Q: What is the target, and where does the binder sit on it?

A: It is blue-light-activated histidine kinase 1 from Pseudomonadota, possibly a single domain of it. The binder, a nanobody, is modelled against the target's N-terminal strand and a neighbouring patch of strand, helix and loops.

Q: Here is the target sequence: MVTSLTDDQLRSLLETEEQDMSVVFSDPNVPDNPMIFVSDEFERQTGYTSAEAVGRNCRFLQGPETNPFAIEAIRQGLKAQTRFTIDVLNYRKDGMPFMNRLRIRPIIDGDGRLIFFAGAQNPV

And here is the starting nanobody: DVQLQASGGGSVQAGGSLRLSCVASQNLLDFNAVGWYRQVPGSQRERVALIIGELILYAGSVEGRFTISRDNAKNSIYLQMNNLKPEDSAVYYCRAAGPRDYWGQGTQVTVSS

Predicted complex (target, then binder):
């Protein structure tokens, strides 16, 4: 069974406070939890286009000084399927580092099934 | 290294159809996402249709007119384009993404009014 979606249908999953933020959705039901959506602000904030990001795991934003304990904390939060916030060092396409205050939440369908994670990103 | 060979582009009048094909040099199951993007001169590449697992993403402008499919036995990705419009004119690129990101060389689609 195949579900097809447009970007407008994916945008409808944004919460009110997320509408103008850098937000990604990822699909944990696909191996390696790839991104399926990035917002316009993601492109401005990171320097990567949607074409470069969608289909890949967001770890490509990490780099040599990204704290491995932050990476492990993200993995644990995703496994627990809870809302959580963590600061993680990311890198723009031009190599400029920025501390990303990452807020992650599960997206659950009407049947209680985990369909996506949403990650909202705020440079701090 | 992975090679993607796109074909099936050409010129067609508005309302017509084309079918694009893309053959990968590796097993398509090795990739998380496979699909088609397009680009007009002066613009960024835009997603047309992308298969990620059992999810298909379409650009809103092509929904209902274009259908992406894949044939794993032939390592091929297809894009059936129906009811073509002049704004669909672009170079179409196939893509296969996973740990690494691979692009085909592109095939030109030109839709005249």
């Amino acid at each position: 069974m195949v579900t097809s979606l447009t970007d407008d249908q994916l945008r409808s999953l944004l919460e009110t406070e997320e509408q103008d933020m850098s937000v990604v959705f990822s699909d944990p039901n696909v191996p390696d939890n790839p991104m399926i959506f990035v917002s316009d602000e993601f492109e401005r904030q990171t320097g990567y286009t949607s074409a470069e990001a969608v289909g890949r795991n967001c770890r490509f934003l990490q780099g040599p000084e990204t704290n491995p304990f932050a990476i492990e904390a993200i993995r644990q939060g995703l496994k627990a399927q809870t809302r959580f916030t963590i600061d993680v060092l990311n890198y723009r396409k031009d190599g400029m580092p920025f501390m990303n205050r990452l807020r992650i939440r599960p997206i659950i369908d009407g049947d209680g099934r985990l369909i996506f994670f949403a990650g909202a990103q705020n440079p701090v | 290294d992975v090679q993607l060979q796109a074909s099936g582009g050409g010129s067609v009048q508005a309302g017509g159809s084309l079918r694009l094909s893309c053959v990968a040099s590796q097993n398509l199951l090795d990739f998380n996402a496979v699909g088609w993007y397009r680009q007009v001169p002066g613009s960024q590449r835009e997603r047309v249709a992308l298969i990620i697992g059992e999810l298909i993403l379409y650009a809103g402008s092509v929904e209902g007119r274009f259908t992406i499919s894949r044939d794993n036995a032939k390592n091929s990705i297809y894009l059936q384009m129906n009811n073509l419009k002049p704004e669909d004119s672009a170079v179409y690129y196939c893509r296969a993404a996973g740990p690494r990101d691979y692009w085909g060389q592109g095939t030109q689609v030109t839709v005249s009014s």

What holds them together?

A: All structures and outcomes here are computed, with binding judged from predicted interfaces rather than measured. Numbering is sequential along each chain. The binder's CDR2 pairs backbone to backbone with target Thr3 and Leu5, while its Leu55 nestles among target Thr3, Leu5, Ile36 and Phe116. In CDR3, Arg95 hydrogen bonds to the backbone of target Ala51 and Val54. Each step mutates the template, meaning the best binder so far.

Q: What does Leu57Val/Gly98Glu/Asp101Thr do?

A: Predicted affinity increases, and this becomes the template. In CDR2, Val57 touches target Leu10, where leucine touched Ile36. In CDR3, two marginal positions engage: Glu98 lies against target Arg56 and bonds to the Asn57 backbone, despite nearby acidic Asp32, and Thr101 bonds to the backbone of target Glu52. Binder Tyr58 also extends the strand pairing to target Asp7. The added hydrogen bonds may explain the gain, but no single mutation can be credited.

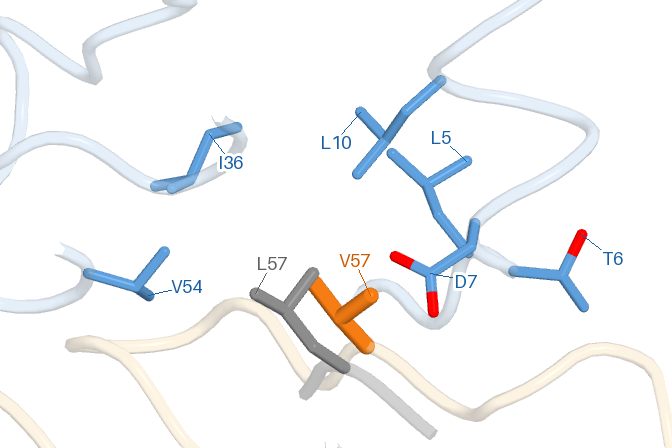
Leu57Val is shown near target Leu5, Leu10 and Ile36, with the old side chain gray, the new one orange and target residues blue. Dashes in these pictures mark polar contacts in a single prediction; the description keeps to bonds found in a majority of the models.

Q: How about Asn32Gln/Arg95Trp?

A: It ranks lower, so the template stays. In CDR1, the longer Gln32 reaches the backbone of target Pro31 and rests on Gly55, both of which asparagine only grazes. Trp95 covers target Ala51 and Val54 but gives up arginine's bond to Val54. Binder Ala97 leaves target Gly55, and binder Thr101 shifts its bond from target Glu52 to Ala51. These mixed changes do not clearly explain the decline.

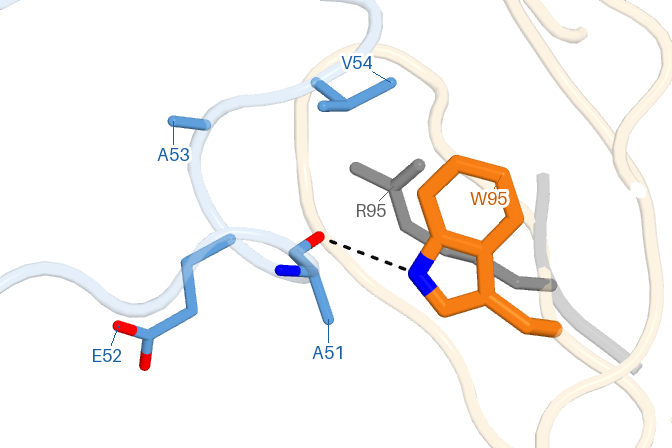
Arg95Trp is shown beside target Ala51, Glu52 and Val54.

Q: And Arg95Trp/Thr101Asp?

A: Predicted affinity decreases sharply. Trp95 makes the same exchange as before, while Asp101 replaces threonine's hydrogen bond with a carboxylate next to target Glu52. Charge repulsion may contribute in this setting, as may the lost contact between binder Ile56 and target Val2.

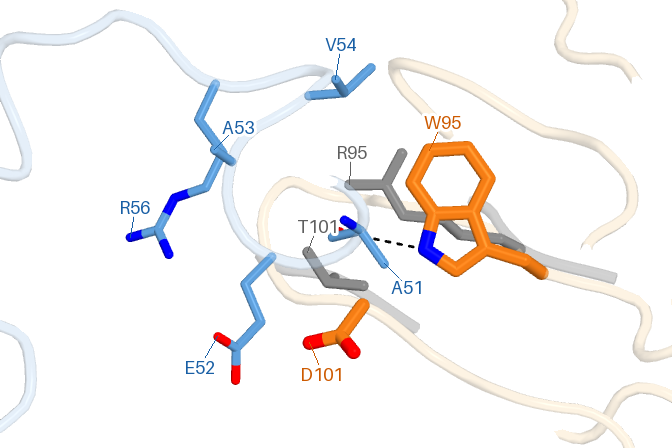
Arg95Trp/Thr101Asp is shown with target Ala51, Glu52, Val54 and Arg56.

Q: What happens with Ala33Pro/Gly53Asp/Arg100Met?

A: The variant ranks far lower and cannot be placed reliably on the target. The original residues, one in each CDR, only brush target Gly55, Val30 and Arg56, respectively, so lost contacts explain little. Adding proline or removing glycine restricts a backbone and could distort the loops.

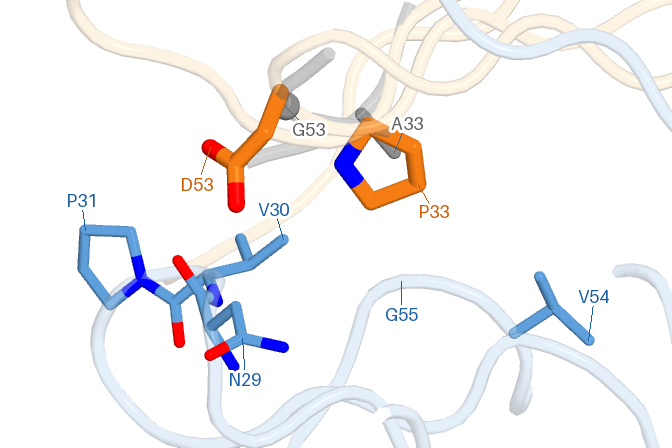
Ala33Pro/Gly53Asp is overlaid on the template's pose near target Val30, Pro31 and Gly55.

Q: What about Leu50Ser/Arg95Trp?

A: This ranks higher and is the new template. Trp95 again covers target Ala51 and Val54, keeping the bond to Ala51. In CDR2, Leu50 hardly reaches target Val54, and Ser50 has no lasting contact. However, binder Ile52 now meets that valine, and binder Asn32 bonds to the backbone of target Gly55. Since both earlier Trp95 variants retain Leu50 and rank lower, the smaller serine may make room for the bulky ring.

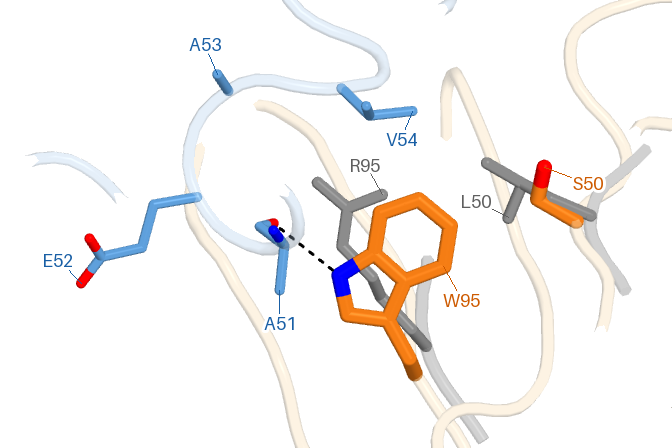
Leu50Ser/Arg95Trp is shown with target Ala51 through Val54.

Q: How does Gly53Asp/Leu55Gly fare?

A: Predicted affinity falls steeply, and no dependable complex emerges. Glycine removes the side chain that binder Leu55 sets against target Thr3, Leu5 and Ile36, while Asp53 adds charge at a position near target Val30. Either could be costly on such a nonpolar surface.

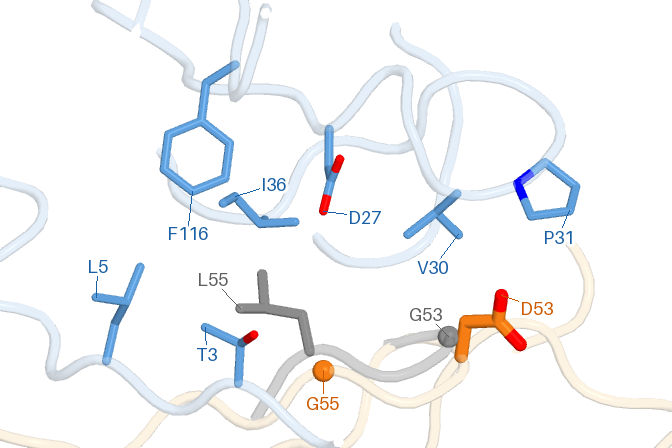
Gly53Asp/Leu55Gly is overlaid on the template's pose near target Leu5, Val30, Ile36 and Phe116.

Q: What comes of Leu55Ser/Ala97Leu?

A: It ranks far lower, and the nanobody docks differently. Ser55 hydrogen bonds to target Thr82, away from leucine's old partners. In CDR3, Leu97 meets target Phe69, Ala70 and Ile86, whereas alanine skims Val54 and Gly55. Removing one hydrophobic anchor and adding another elsewhere plausibly drives the move.

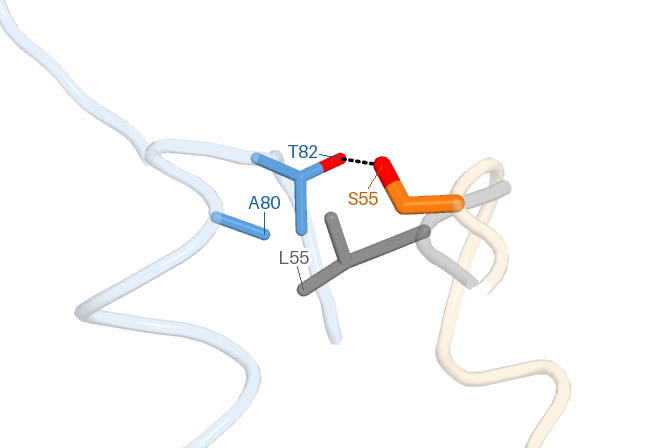
Leu55Ser is shown near target Ala80 and Thr82, with the template laid onto the variant's pose.

Q: And Asn32Ile/Pro99Lys?

A: There is a large decrease in predicted affinity, with the binding position unresolved. Isoleucine lacks the amide of binder Asn32, which bonds to target Gly55. In CDR3, Lys99 swaps a rigid residue at the fringe of target Arg56 for a flexible one sharing arginine's charge. Both are possible causes.

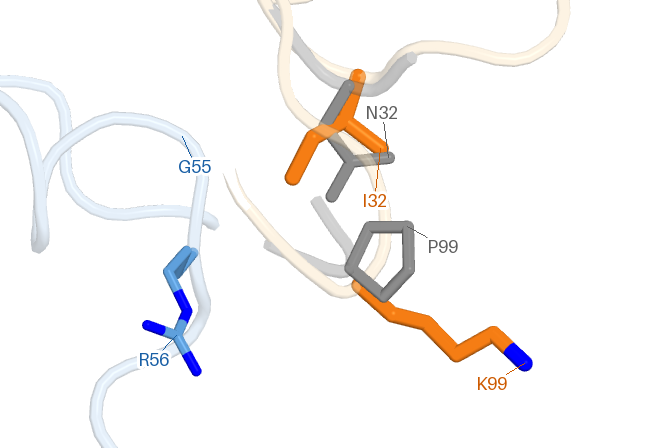
Asn32Ile/Pro99Lys is overlaid on the template's pose beside target Gly55 and Arg56.

Q: What does Asn32Asp/Ile56Arg/Tyr58Phe give?

A: It ranks far below the template, without a trustworthy docking. Binder Ile56 and Tyr58 normally pair with the backbone of target Thr3, Leu5 and Asp7, and isoleucine also touches Val2 and Ser4. Arginine could keep the backbone bonds in principle, but may support this strand less well than a branched, nonpolar residue. Asp32 also loses the side-chain donor that may hold target Gly55.

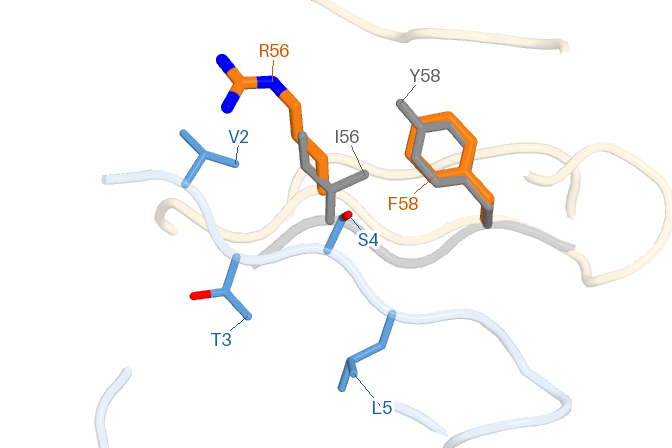
Ile56Arg/Tyr58Phe is overlaid on the template's pose along target Val2 through Leu5.

Q: How about Gly53Pro/Leu55Phe/Tyr58Leu?

A: Predicted affinity drops heavily, and the placement is uncertain. All three mutations fall in CDR2. Proline constrains the loop near target Val30, phenylalanine enlarges the residue facing target Leu5 and Ile36, and Leu58 alters the paired strand. Their effects cannot be separated.

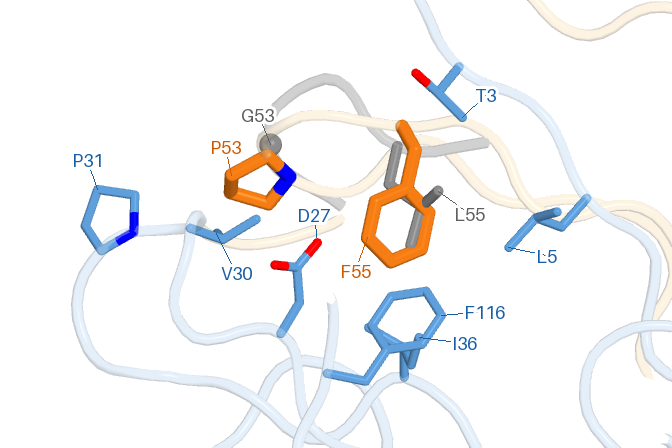
Gly53Pro/Leu55Phe is overlaid on the template's pose near target Leu5, Val30 and Ile36.

Q: What happens with Asn32Gln/Thr101Asp?

A: Predicted affinity increases, and both mutations enter the template. Gln32 bonds to the backbone of target Pro31 instead of Gly55, while still resting on Gly55. Asp101 lies against target Glu52 despite their like charges, where threonine scarcely makes contact. In the binder framework, Tyr37 gains a hydrogen bond to target Ser50 and Gly60 gains one to target Asp7, although Arg47 loses its salt bridge to that aspartate. Each mutation appears earlier in a lower-ranking variant with Leu50, so their value seems to depend on Ser50 or on each other.

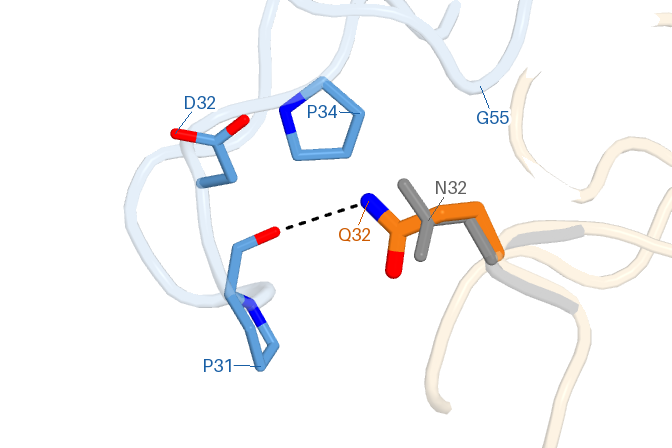
Asn32Gln is shown with target Pro31, Asp32, Pro34 and Gly55.

Q: And Glu54Arg/Val57Leu/Arg100Gly?

A: This step ranks far lower. Yet Arg54, replacing a scarcely engaged CDR2 glutamate, forms a salt bridge with target Asp27 and a backbone bond with Thr3. Leu57 reaches target Leu10 as well as Leu5, and binder position 100 has no stable contact either way. Elsewhere, binder Tyr37 loses target Ser50, and binder Pro99 loses target Arg56. Glycine might loosen CDR3, but the contacts do not account for so large a fall.

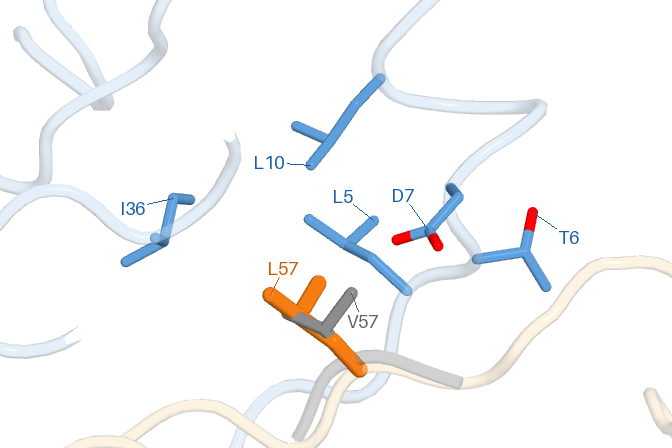
Val57Leu is shown near target Leu5, Leu10 and Ile36.

Q: What about Leu55Phe/Ile56Phe/Ala59Pro?

A: Predicted affinity decreases greatly, and no arrangement is convincing. In the template, Leu55 fits among target Val2, Thr3, Leu5, Ile36 and Phe116, Ile56 pairs with the target strand, and Ala59 sits at the edge of target Thr6 and Asp7. Two aromatic rings may crowd this stretch of CDR2, and proline may bend it.

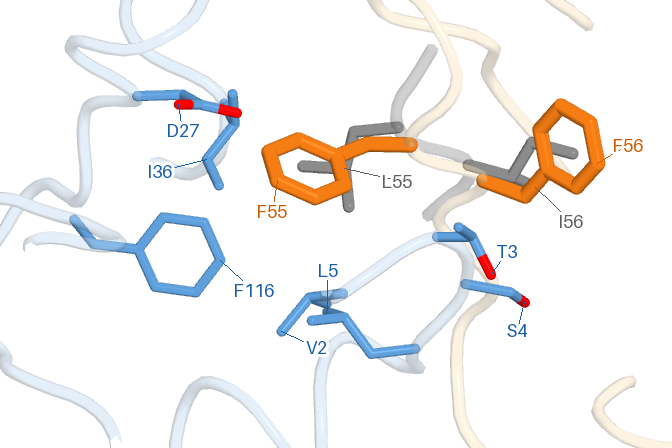
Leu55Phe/Ile56Phe is overlaid on the template's pose near target Val2, Leu5, Ile36 and Phe116.

Q: How does Ile52Thr/Trp95Arg compare?

A: It ranks much lower. Thr52 keeps target Ile36 but trades Val54 for Pro34. Arg95 recovers its bond to the backbone of target Val54, at the expense of tryptophan's close fit over Ala51 and Val54. Both mutations withdraw nonpolar contact from that valine, suggesting that covering it matters more here than the extra hydrogen bond.

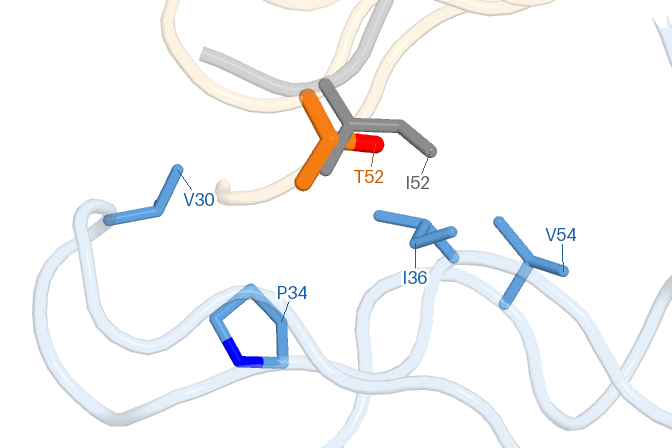
Ile52Thr is shown among target Val30, Pro34, Ile36 and Val54.

Q: What does Gln32Leu/Trp95Met/Pro99Trp do?

A: It brings a steep decrease in predicted affinity. Leu32 touches target Pro31 but cannot make glutamine's hydrogen bond. Met95 does not hold target Ala51 or Val54, and Trp99 only grazes target Arg56, where proline sits closely. Hydrophobic character alone appears insufficient without a matching shape or donor.

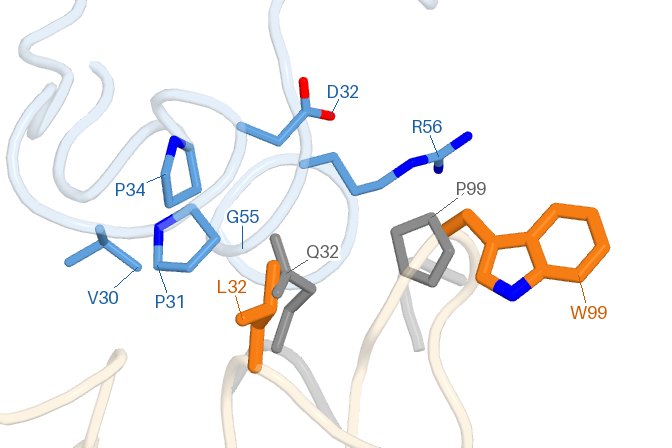
Gln32Leu/Pro99Trp is shown with target Pro31, Gly55 and Arg56.

Q: And Ala33Pro/Leu55Asp?

A: The pair ranks far lower, with no reliable binding geometry. Asp55 would put a charge against target Leu5, Ile36 and Phe116, where shedding its water is probably expensive. Binder Ala33 only skims target Gly55, but proline there could disturb the adjacent Gln32.

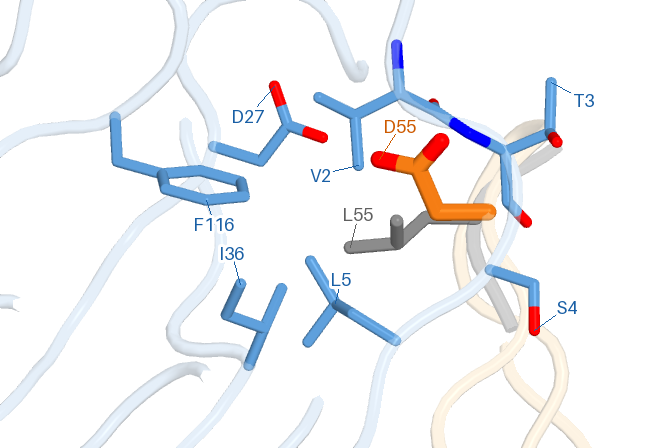
Leu55Asp is overlaid on the template's pose near target Leu5, Asp27, Ile36 and Phe116.

Q: What comes of Gly53Phe/Leu55Tyr/Pro99Val?

A: Predicted affinity is much lower, and the modelled complex is doubtful. Large rings replace both the glycine near target Val30 and the leucine in the hydrophobic patch, possibly overfilling the space around CDR2. Val99 also removes the proline that leans on target Arg56.

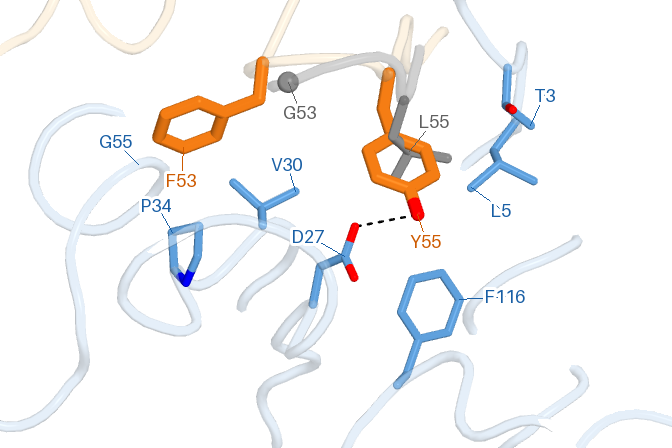
Gly53Phe/Leu55Tyr is shown with target Leu5, Asp27, Val30 and Phe116.

Q: How about Gln32Asp/Ile56Leu/Trp95Val?

A: It ranks far below the template. Leu56 preserves the backbone pairing with target Thr3 and Leu5 and also touches Val2. Asp32 stays on target Gly55 but loses the bond to Pro31, and the small Val95 loses tryptophan's hold on target Ala51 and Val54. Those two losses look the likelier causes.

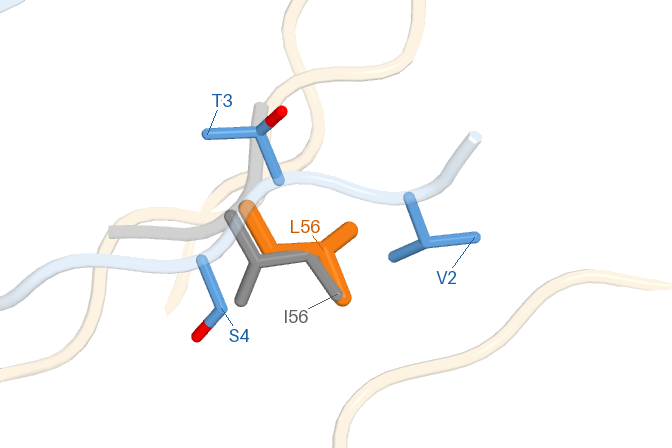
Ile56Leu is shown beside target Val2, Thr3 and Ser4.

Q: Which design ranks highest overall?

A: The template formed at the Asn32Gln/Thr101Asp step does. It ranks far above the start, and its interface is predicted with confidence. It carries Asn32Gln/Leu50Ser/Leu57Val/Arg95Trp/Gly98Glu, with position 101 back to its original aspartate.

Its sequence is: DVQLQASGGGSVQAGGSLRLSCVASQNLLDFQAVGWYRQVPGSQRERVASIIGELIVYAGSVEGRFTISRDNAKNSIYLQMNNLKPEDSAVYYCWAAEPRDYWGQGTQVTVSS

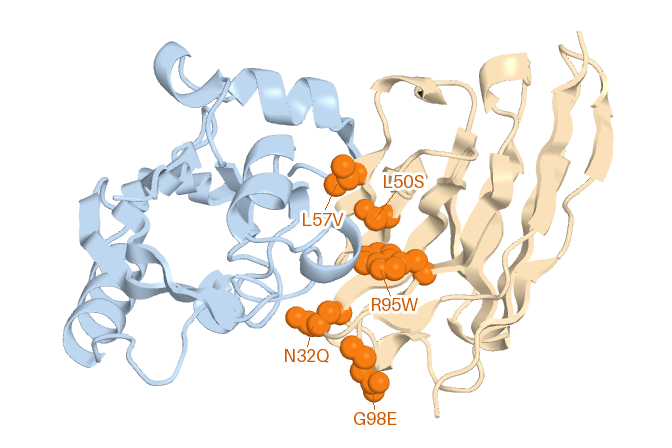
The whole final complex is shown with the target pale blue, the binder pale orange and side chains that differ from the start as orange spheres.

Q: What does this target want from a binder?

A: The predictions favor a CDR2 strand whose positions 56 and 58 pair with target Thr3, Leu5 and Asp7, supported by aliphatic side chains: Leu55 in the target's Leu5, Ile36 and Phe116 patch, and Ile52 across target Ile36 and Val54. They also favor binder Trp95 over target Ala51 and Val54 when accompanied by the small Ser50, and a long hydrogen bond donor, Gln32, reaching target Pro31. Framework Tyr37 and Trp103 complete the cover of target Ala51.

They disfavor variants that replace binder Gly53, put proline at 33, make position 55 tiny, polar or aromatic, or swap Trp95 for methionine or valine. Since these mutations all come in combinations, each preference is an inference. Charge alone is a poor guide: the best design tolerates Asp101 beside target Glu52, while a variant with a new salt bridge ranks far lower.